# Fitting a nanobody to a TipAS antibiotic-recognition domain

A tryptophan, with its broad aromatic side chain, is the landmark of this site on the TipAS antibiotic-recognition domain-containing protein from Phytohabitans houttuyneae. It sits on a strand, with a helix and loops nearby. The binder is a 122-residue nanobody. Every structure and outcome here reflects how a prediction model sees the interface, and none comes from an experiment.

The target sequence, which may be one domain of the protein: MLEVDEWWAGLTEAERELALRHRDDDPLHAEVVRQLYTPGAMWGEPARNGRGVDRWHWAPEVRDFLAGGCE

The starting nanobody: QVQLQESGGGSVQPGGSLTLSCAASGYTDNILVVGWFRQAPGKENEGVAAIFSRGGYITYADSVKGRFTISRDNAKDTVYLRMNSLKPEDTAIYYCASLAYVEDEDLFQYYWGQGTQVTVSS

The two are predicted to dock like this:
Amino acid sequence: MLEVDEWWAGLTEAERELALRHRDDDPLHAEVVRQLYTPGAMWGEPARNGRGVDRWHWAPEVRDFLAGGCE
Amino acid sequence: QVQLQESGGGSVQPGGSLTLSCAASGYTDNILVVGWFRQAPGKENEGVAAIFSRGGYITYADSVKGRFTISRDNAKDTVYLRMNSLKPEDTAIYYCASLAYVEDEDLFQYYWGQGTQVTVSS
């Protein structure tokens, strides 16, 4: 289970800035996912090619944190 | 693209230990996660353990917690699964798999090794 406060504290300042810049994205670009992925922070849908993952989303609790709960 | 090569499988008696290795090559900087999966005869594929590139997060299936340890040697692009206290129900083909970013397609793809057999029996 992801603890959002611990997730946030474990990010670098640059990673926090990136997360805030993309907080309203839906879906998230894969390049953003590559830089920020932490288990439970985001999830992706099976890609149509059958061999991958596409269409990534913030976990709901992370999205809510980024929208109004972070400092 | 990423290529994965497993090694270290074999036969042991119950209570024994084995260490599996997964050597990655190719565009390894794009790997998001490397994991071990297993498939026993007549059963579905089961996730065993995974180690994530960012933050070194590790997950284990409940059935192996306390007995198996996953680790990574970044200098060699190799992930290990140390398996202790092996039981007959651990008998399976063990697969190394990764999820890695593919820049040209702007998505993540799965890559699989060919599998290595682990057999636990007297």

Residues are numbered sequentially along each chain, not by an antibody scheme. A script chooses the changes, all in the binder. Each variant is built on and compared with the reference, the best design so far.

## CDR3 and the tryptophan patch

Q: What does L99->I do in CDR3?

A: It is predicted to impair binding. L99 rests against target V53 and the tryptophan, W56, whereas I99 holds no steady contact, although binder L32 now reaches W56. Isoleucine is just as greasy but branches closer to the backbone, so shape probably matters here.

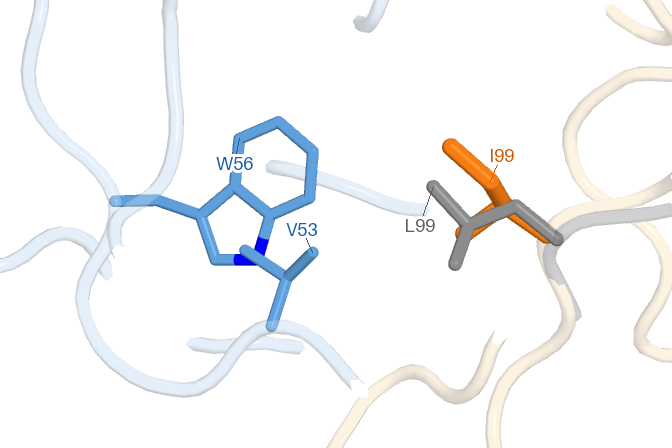
L99->I beside target V53 and W56, with the old side chain in gray, the new one in orange and target residues in blue. The close-ups each come from a single predicted structure, whose polar contacts are dashed; the text goes by what most predictions agree on, which may be fewer bonds.

Q: What about L99->I with D106->V and F108->Y, all in CDR3?

A: This variant underperforms badly in silico, and the model cannot place it with confidence. In the reference, F108 nestles among target A30, V33, R34 and W56 and makes a backbone hydrogen bond with target V53. D106 only grazes the target. Tyrosine's hydroxyl may suit F108's largely nonpolar surroundings poorly, but the blame cannot be divided among the changes.

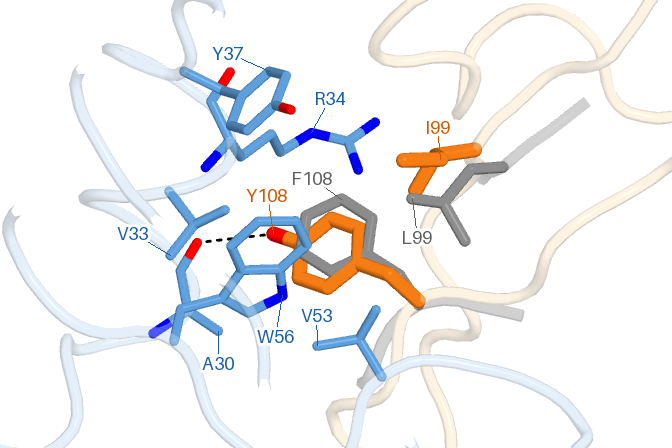
F108->Y and L99->I with target A30, V33, R34, Y37, V53 and W56.

Q: How does F52->D in CDR2 fare alongside F108->D and Y110->V in CDR3?

A: The set is predicted to be very harmful, leaving no reliable binding geometry. F52 normally lies against target Y37 and P39. Y110 covers target G52 and V53 while its backbone hydrogen-bonds to that of target R51. Removing these rings along with F108's, and putting charges against nonpolar surfaces, plausibly undermines several anchors at once.

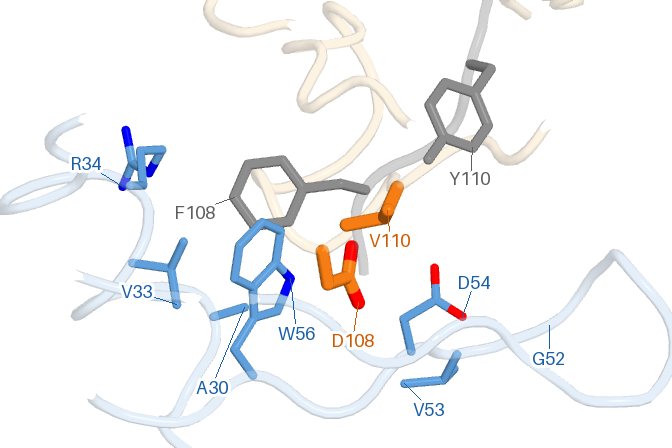
F108->D and Y110->V with target A30, V33, R34, G52, V53, D54 and W56.

## The helix and its neighboring loops

Q: What follows from S53->A in CDR2, with Y101->F and Q109->T in CDR3?

A: Together they are predicted to impair binding. Binder position 53 has no steady contact either way. Y101 touches A30, E31 and R34 on the target helix, but F101 keeps only A30. Q109 hydrogen-bonds to target R51, which the shorter threonine merely brushes, and binder Y110 loses its backbone bond to R51. Either CDR3 change could be responsible.

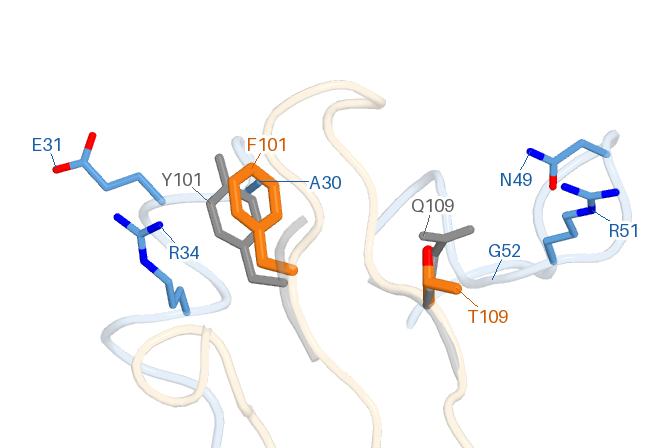
Y101->F and Q109->T with target A30, E31, R34, N49, R51 and G52.

Q: What happens with L32->Y in CDR1 and Y57->F in CDR2?

A: The pair is predicted to impair binding severely, and no trustworthy arrangement emerges. In the reference, L32 leans on target Y37, and Y57 on target T38 and P39. A bulky ring at 32 may crowd the interface, while the change at 57 removes only a hydroxyl, but neither is tested alone.

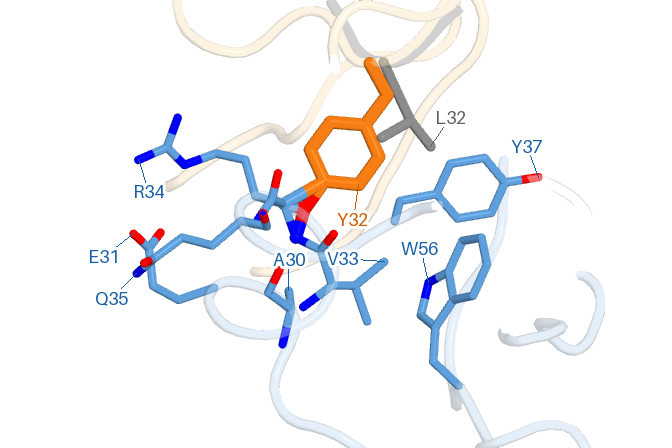
L32->Y with target V33, R34, Y37, W56 and their neighbors.

Q: How do the adjacent CDR3 changes Q109->L and Y110->D play out?

A: The variant underperforms in silico. L109 exchanges the hydrogen bond to target R51 for packing against it. D110 keeps none of tyrosine's hold on target R51, G52 and V53, and binder Y101 slips off target R34.

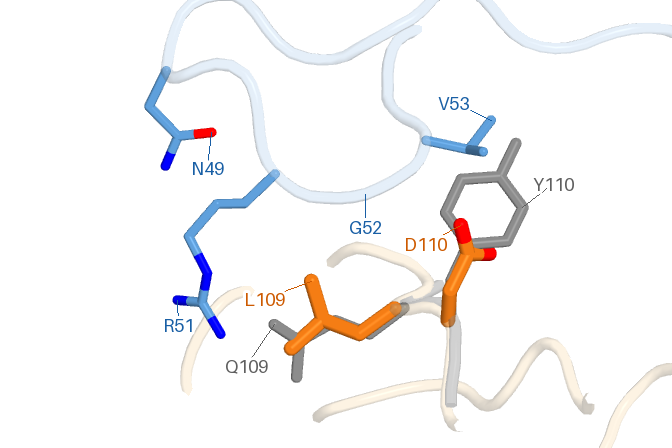
Q109->L and Y110->D with target N49, R51, G52 and V53.

Q: What if L32->Q, F52->G and D106->E alter all three CDRs?

A: The combination is predicted to be harmful. Q32 moves from target Y37 to R34, G52 lacks a side chain to cover target Y37 and P39, and E106 finds no steady partner. Binder V33 and L99 pick up Y37. However, binder R54 leaves target L36, L99 leaves target V53, and Y110 loses its backbone bond, suggesting that the whole nanobody shifts.

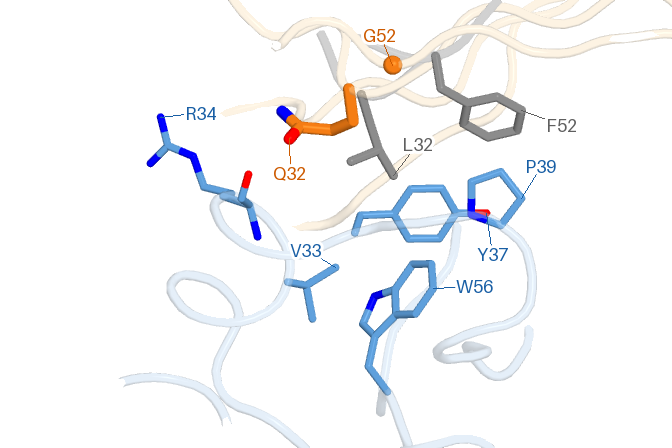
L32->Q and F52->G with target V33, R34, Y37, P39 and W56.

## CDR3 along the target strand

Q: What does Y110->D do by itself?

A: It is predicted to impair binding. Aspartate only skims target G52, giving up the packing on V53 and the backbone bond to R51. Binder L99 also loses target W56, and a new hydrogen bond from binder D106 to target H29 evidently does not compensate. Aspartate has the same backbone groups as tyrosine, so the ring probably helps hold them in position.

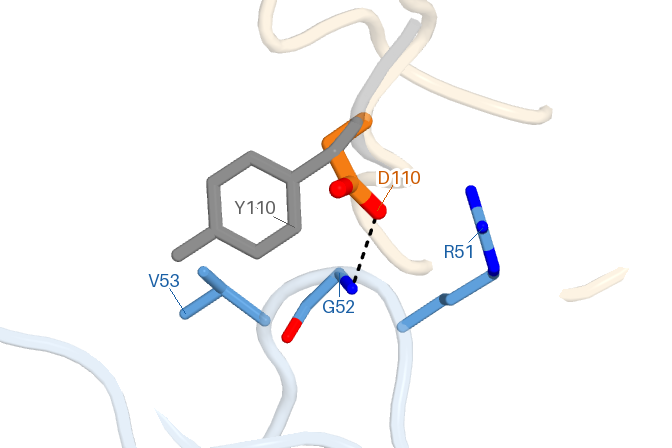
Y110->D with target R51, G52 and V53.

Q: Can aliphatic side chains stand in for rings, as in F52->L and F108->I?

A: This pair underperforms the reference in silico. L52 keeps target Y37 but trades P39 for T38. I108 retains most of phenylalanine's contacts, including the backbone bond, but misses target R34. Binder L99 swings from target V53 and W56 to Y37, and Y110 loses its backbone bond. Despite new packing from binder L32 and V33, hydrophobicity alone seems insufficient at one or both positions.

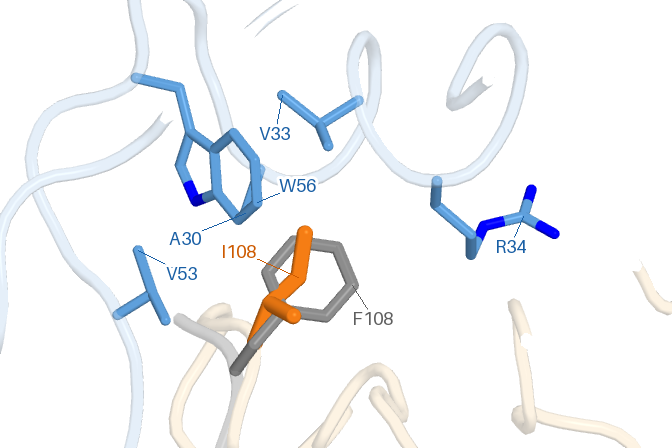
F108->I with target A30, V33, R34, V53 and W56.

Q: What does Q109->L do by itself?

A: It is predicted to improve binding, and it becomes the reference. Leucine gives up the hydrogen bond to target R51 and packs against it instead, plausibly using the nonpolar stretch of arginine's long side chain. Binder L32 also gains target V33 and W56. The earlier setback with Q109->L and Y110->D therefore points to the aspartate.

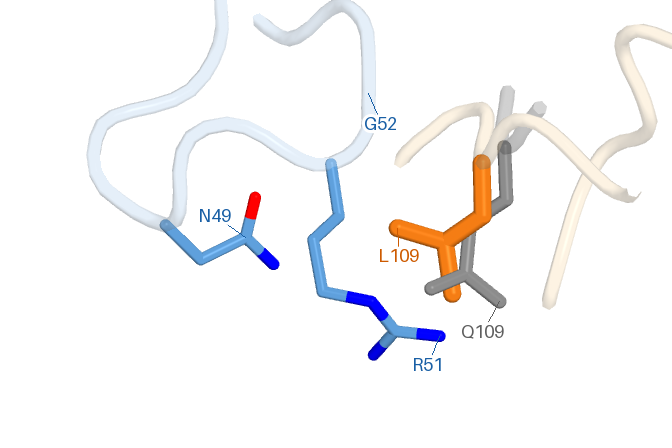
Q109->L with target N49, R51 and G52.

## Around the target's charged helix residues

Q: What is the effect of R54->Y in CDR2?

A: The change is predicted to be harmful. In the reference, R54 forms a salt bridge with target E15, hydrogen-bonds to the backbone of target G10, and lies along target L36 and Y37. Tyrosine makes only glancing contact with target R34 and Q35. Arginine's reach and positive tip appear well matched to this spot.

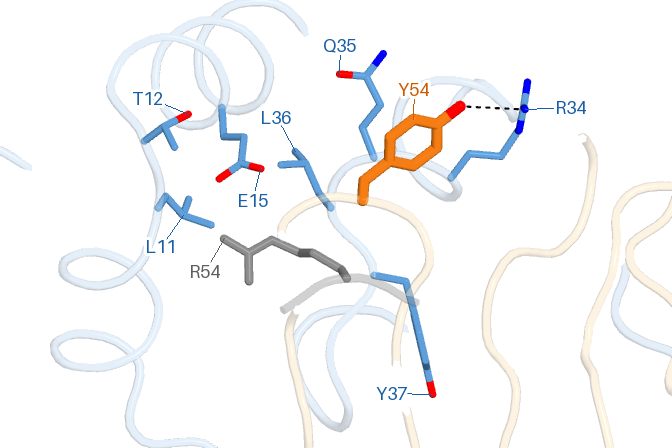
R54->Y with target E15, R34, Q35, L36, Y37 and nearby residues.

Q: Where do Y101->L and E105->A in CDR3 lead?

A: The variant outperforms the reference in silico, and both changes carry forward. L101 touches target A30 and R34, as tyrosine does in the reference. E105 has no steady contact, A105 just grazes target A30, and binder F108 loses target R34. These contacts do not explain the gain, and neither change can claim it alone.

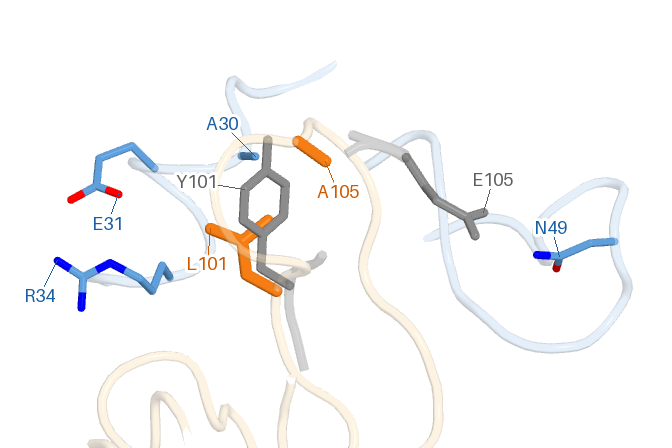
Y101->L and E105->A with target A30, E31, R34 and N49.

Q: What about D29->R and N30->G in CDR1, plus V102->D in CDR3?

A: The trio is predicted to be helpful and becomes the reference. Position 29 keeps its backbone hydrogen bond to target R34, though arginine now brings a like charge close by. Position 30 still only brushes R34, and 102 has no steady contact before or after. Binder F108 regains R34, while L101 loses target A30. Glycine may let CDR1 settle differently, but the contacts offer no clear explanation.

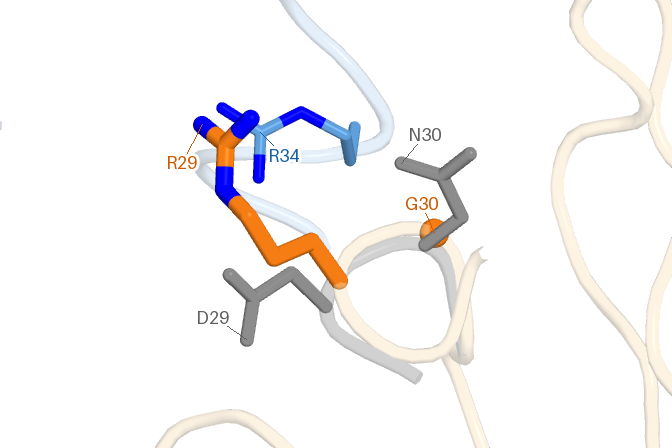
D29->R and N30->G beside target R34.

## CDR2 and its neighbors

Q: How does Y57->K in CDR2 combine with Y110->D?

A: A large loss of binding is predicted. Y57 lies on target T38 and P39, whereas lysine scarcely reaches P39. D110 again surrenders the contacts with target R51, G52 and V53. Y110->D alone costs less on the starting design, so lysine may add to the damage, though the backgrounds differ.

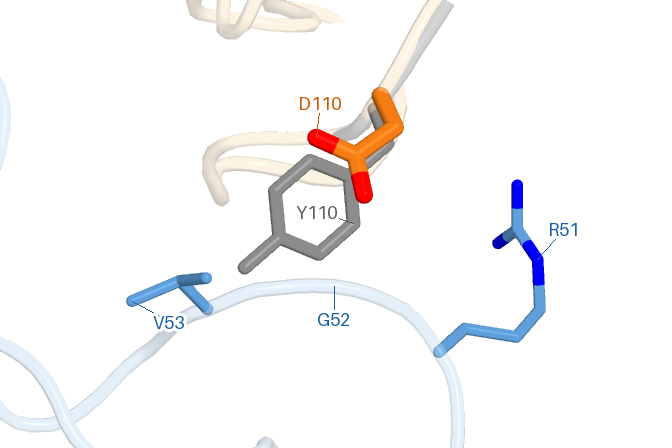
Y110->D with target R51, G52 and V53.

Q: What comes of V34->M in CDR1 and I58->P in CDR2?

A: They are predicted to impair binding. Neither position contacts the target steadily, before or after. Yet binder R54 loses its bond to target G10, and Y57 loses target T38. Proline's backbone constraint or methionine's extra length may disturb the support for CDR2.

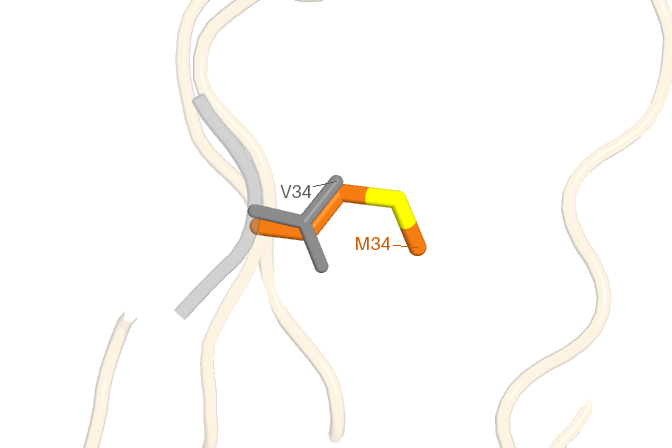
V34->M, with no target residue close enough to be drawn.

Q: What does Y57->G do in CDR2?

A: It is predicted to be harmless, performing about as well as the reference, which stays in place. Glycine abandons target T38 and P39, and binder L32 loses target V33. The ring at 57 thus appears dispensable, which makes its loss an unlikely explanation for the Y57->K result and casts more suspicion on L32->Y in the pairing with Y57->F.

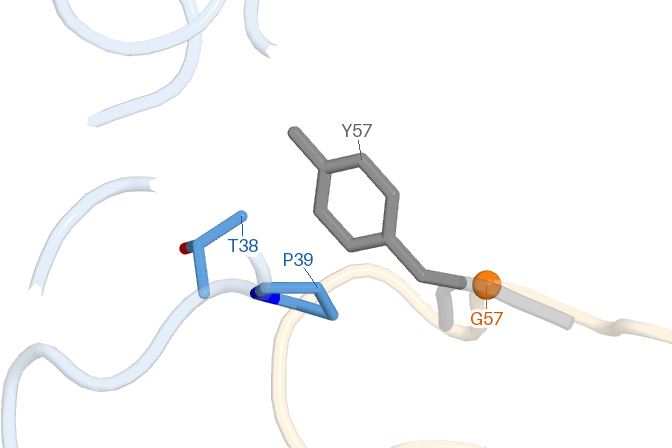
Y57->G with target T38 and P39.

## What the target wants

The best design carries D29->R, N30->G, Y101->L, V102->D, E105->A and Q109->L. It far outperforms the start in silico, although its predicted interface is only moderately confident.

Its sequence: QVQLQESGGGSVQPGGSLTLSCAASGYTRGILVVGWFRQAPGKENEGVAAIFSRGGYITYADSVKGRFTISRDNAKDTVYLRMNSLKPEDTAIYYCASLALDEDADLFLYYWGQGTQVTVSS

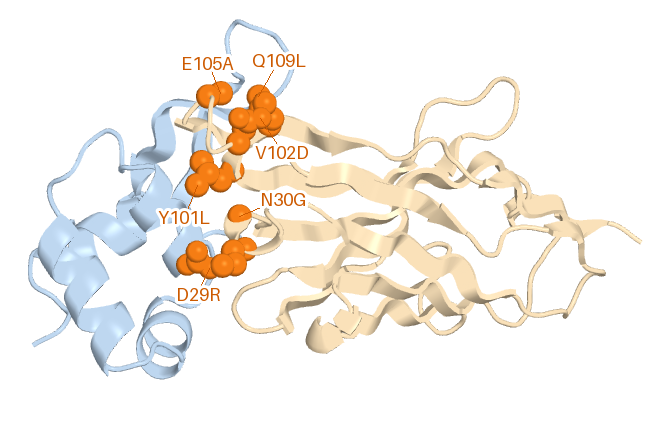
The final complex, with the target in pale blue, the binder in pale orange and side chains that differ from the start as orange spheres.

The predictions favor a nonpolar CDR3 surface against the target strand and helix: leucine at 99 on target V53 and W56, leucine at 109 along target R51, and tyrosine at 110 over target G52 and V53. They also favor arginine at 54, facing target E15. Single changes support each of these choices.

Evidence from combined changes favors keeping F108 against the target helix and W56, F52 on target Y37 and P39, and L32 beside target V33, R34, Y37 and W56. Both F108 and Y110 make backbone hydrogen bonds worth preserving. Position 101 accepts leucine, and 57 tolerates glycine.

The predictions disfavor isoleucine at 99, aspartate at 110 and tyrosine at 54. Less directly, they caution against shrinking or charging the rings at 52 and 108, adding bulk at 32, and disturbing the residues that support CDR2.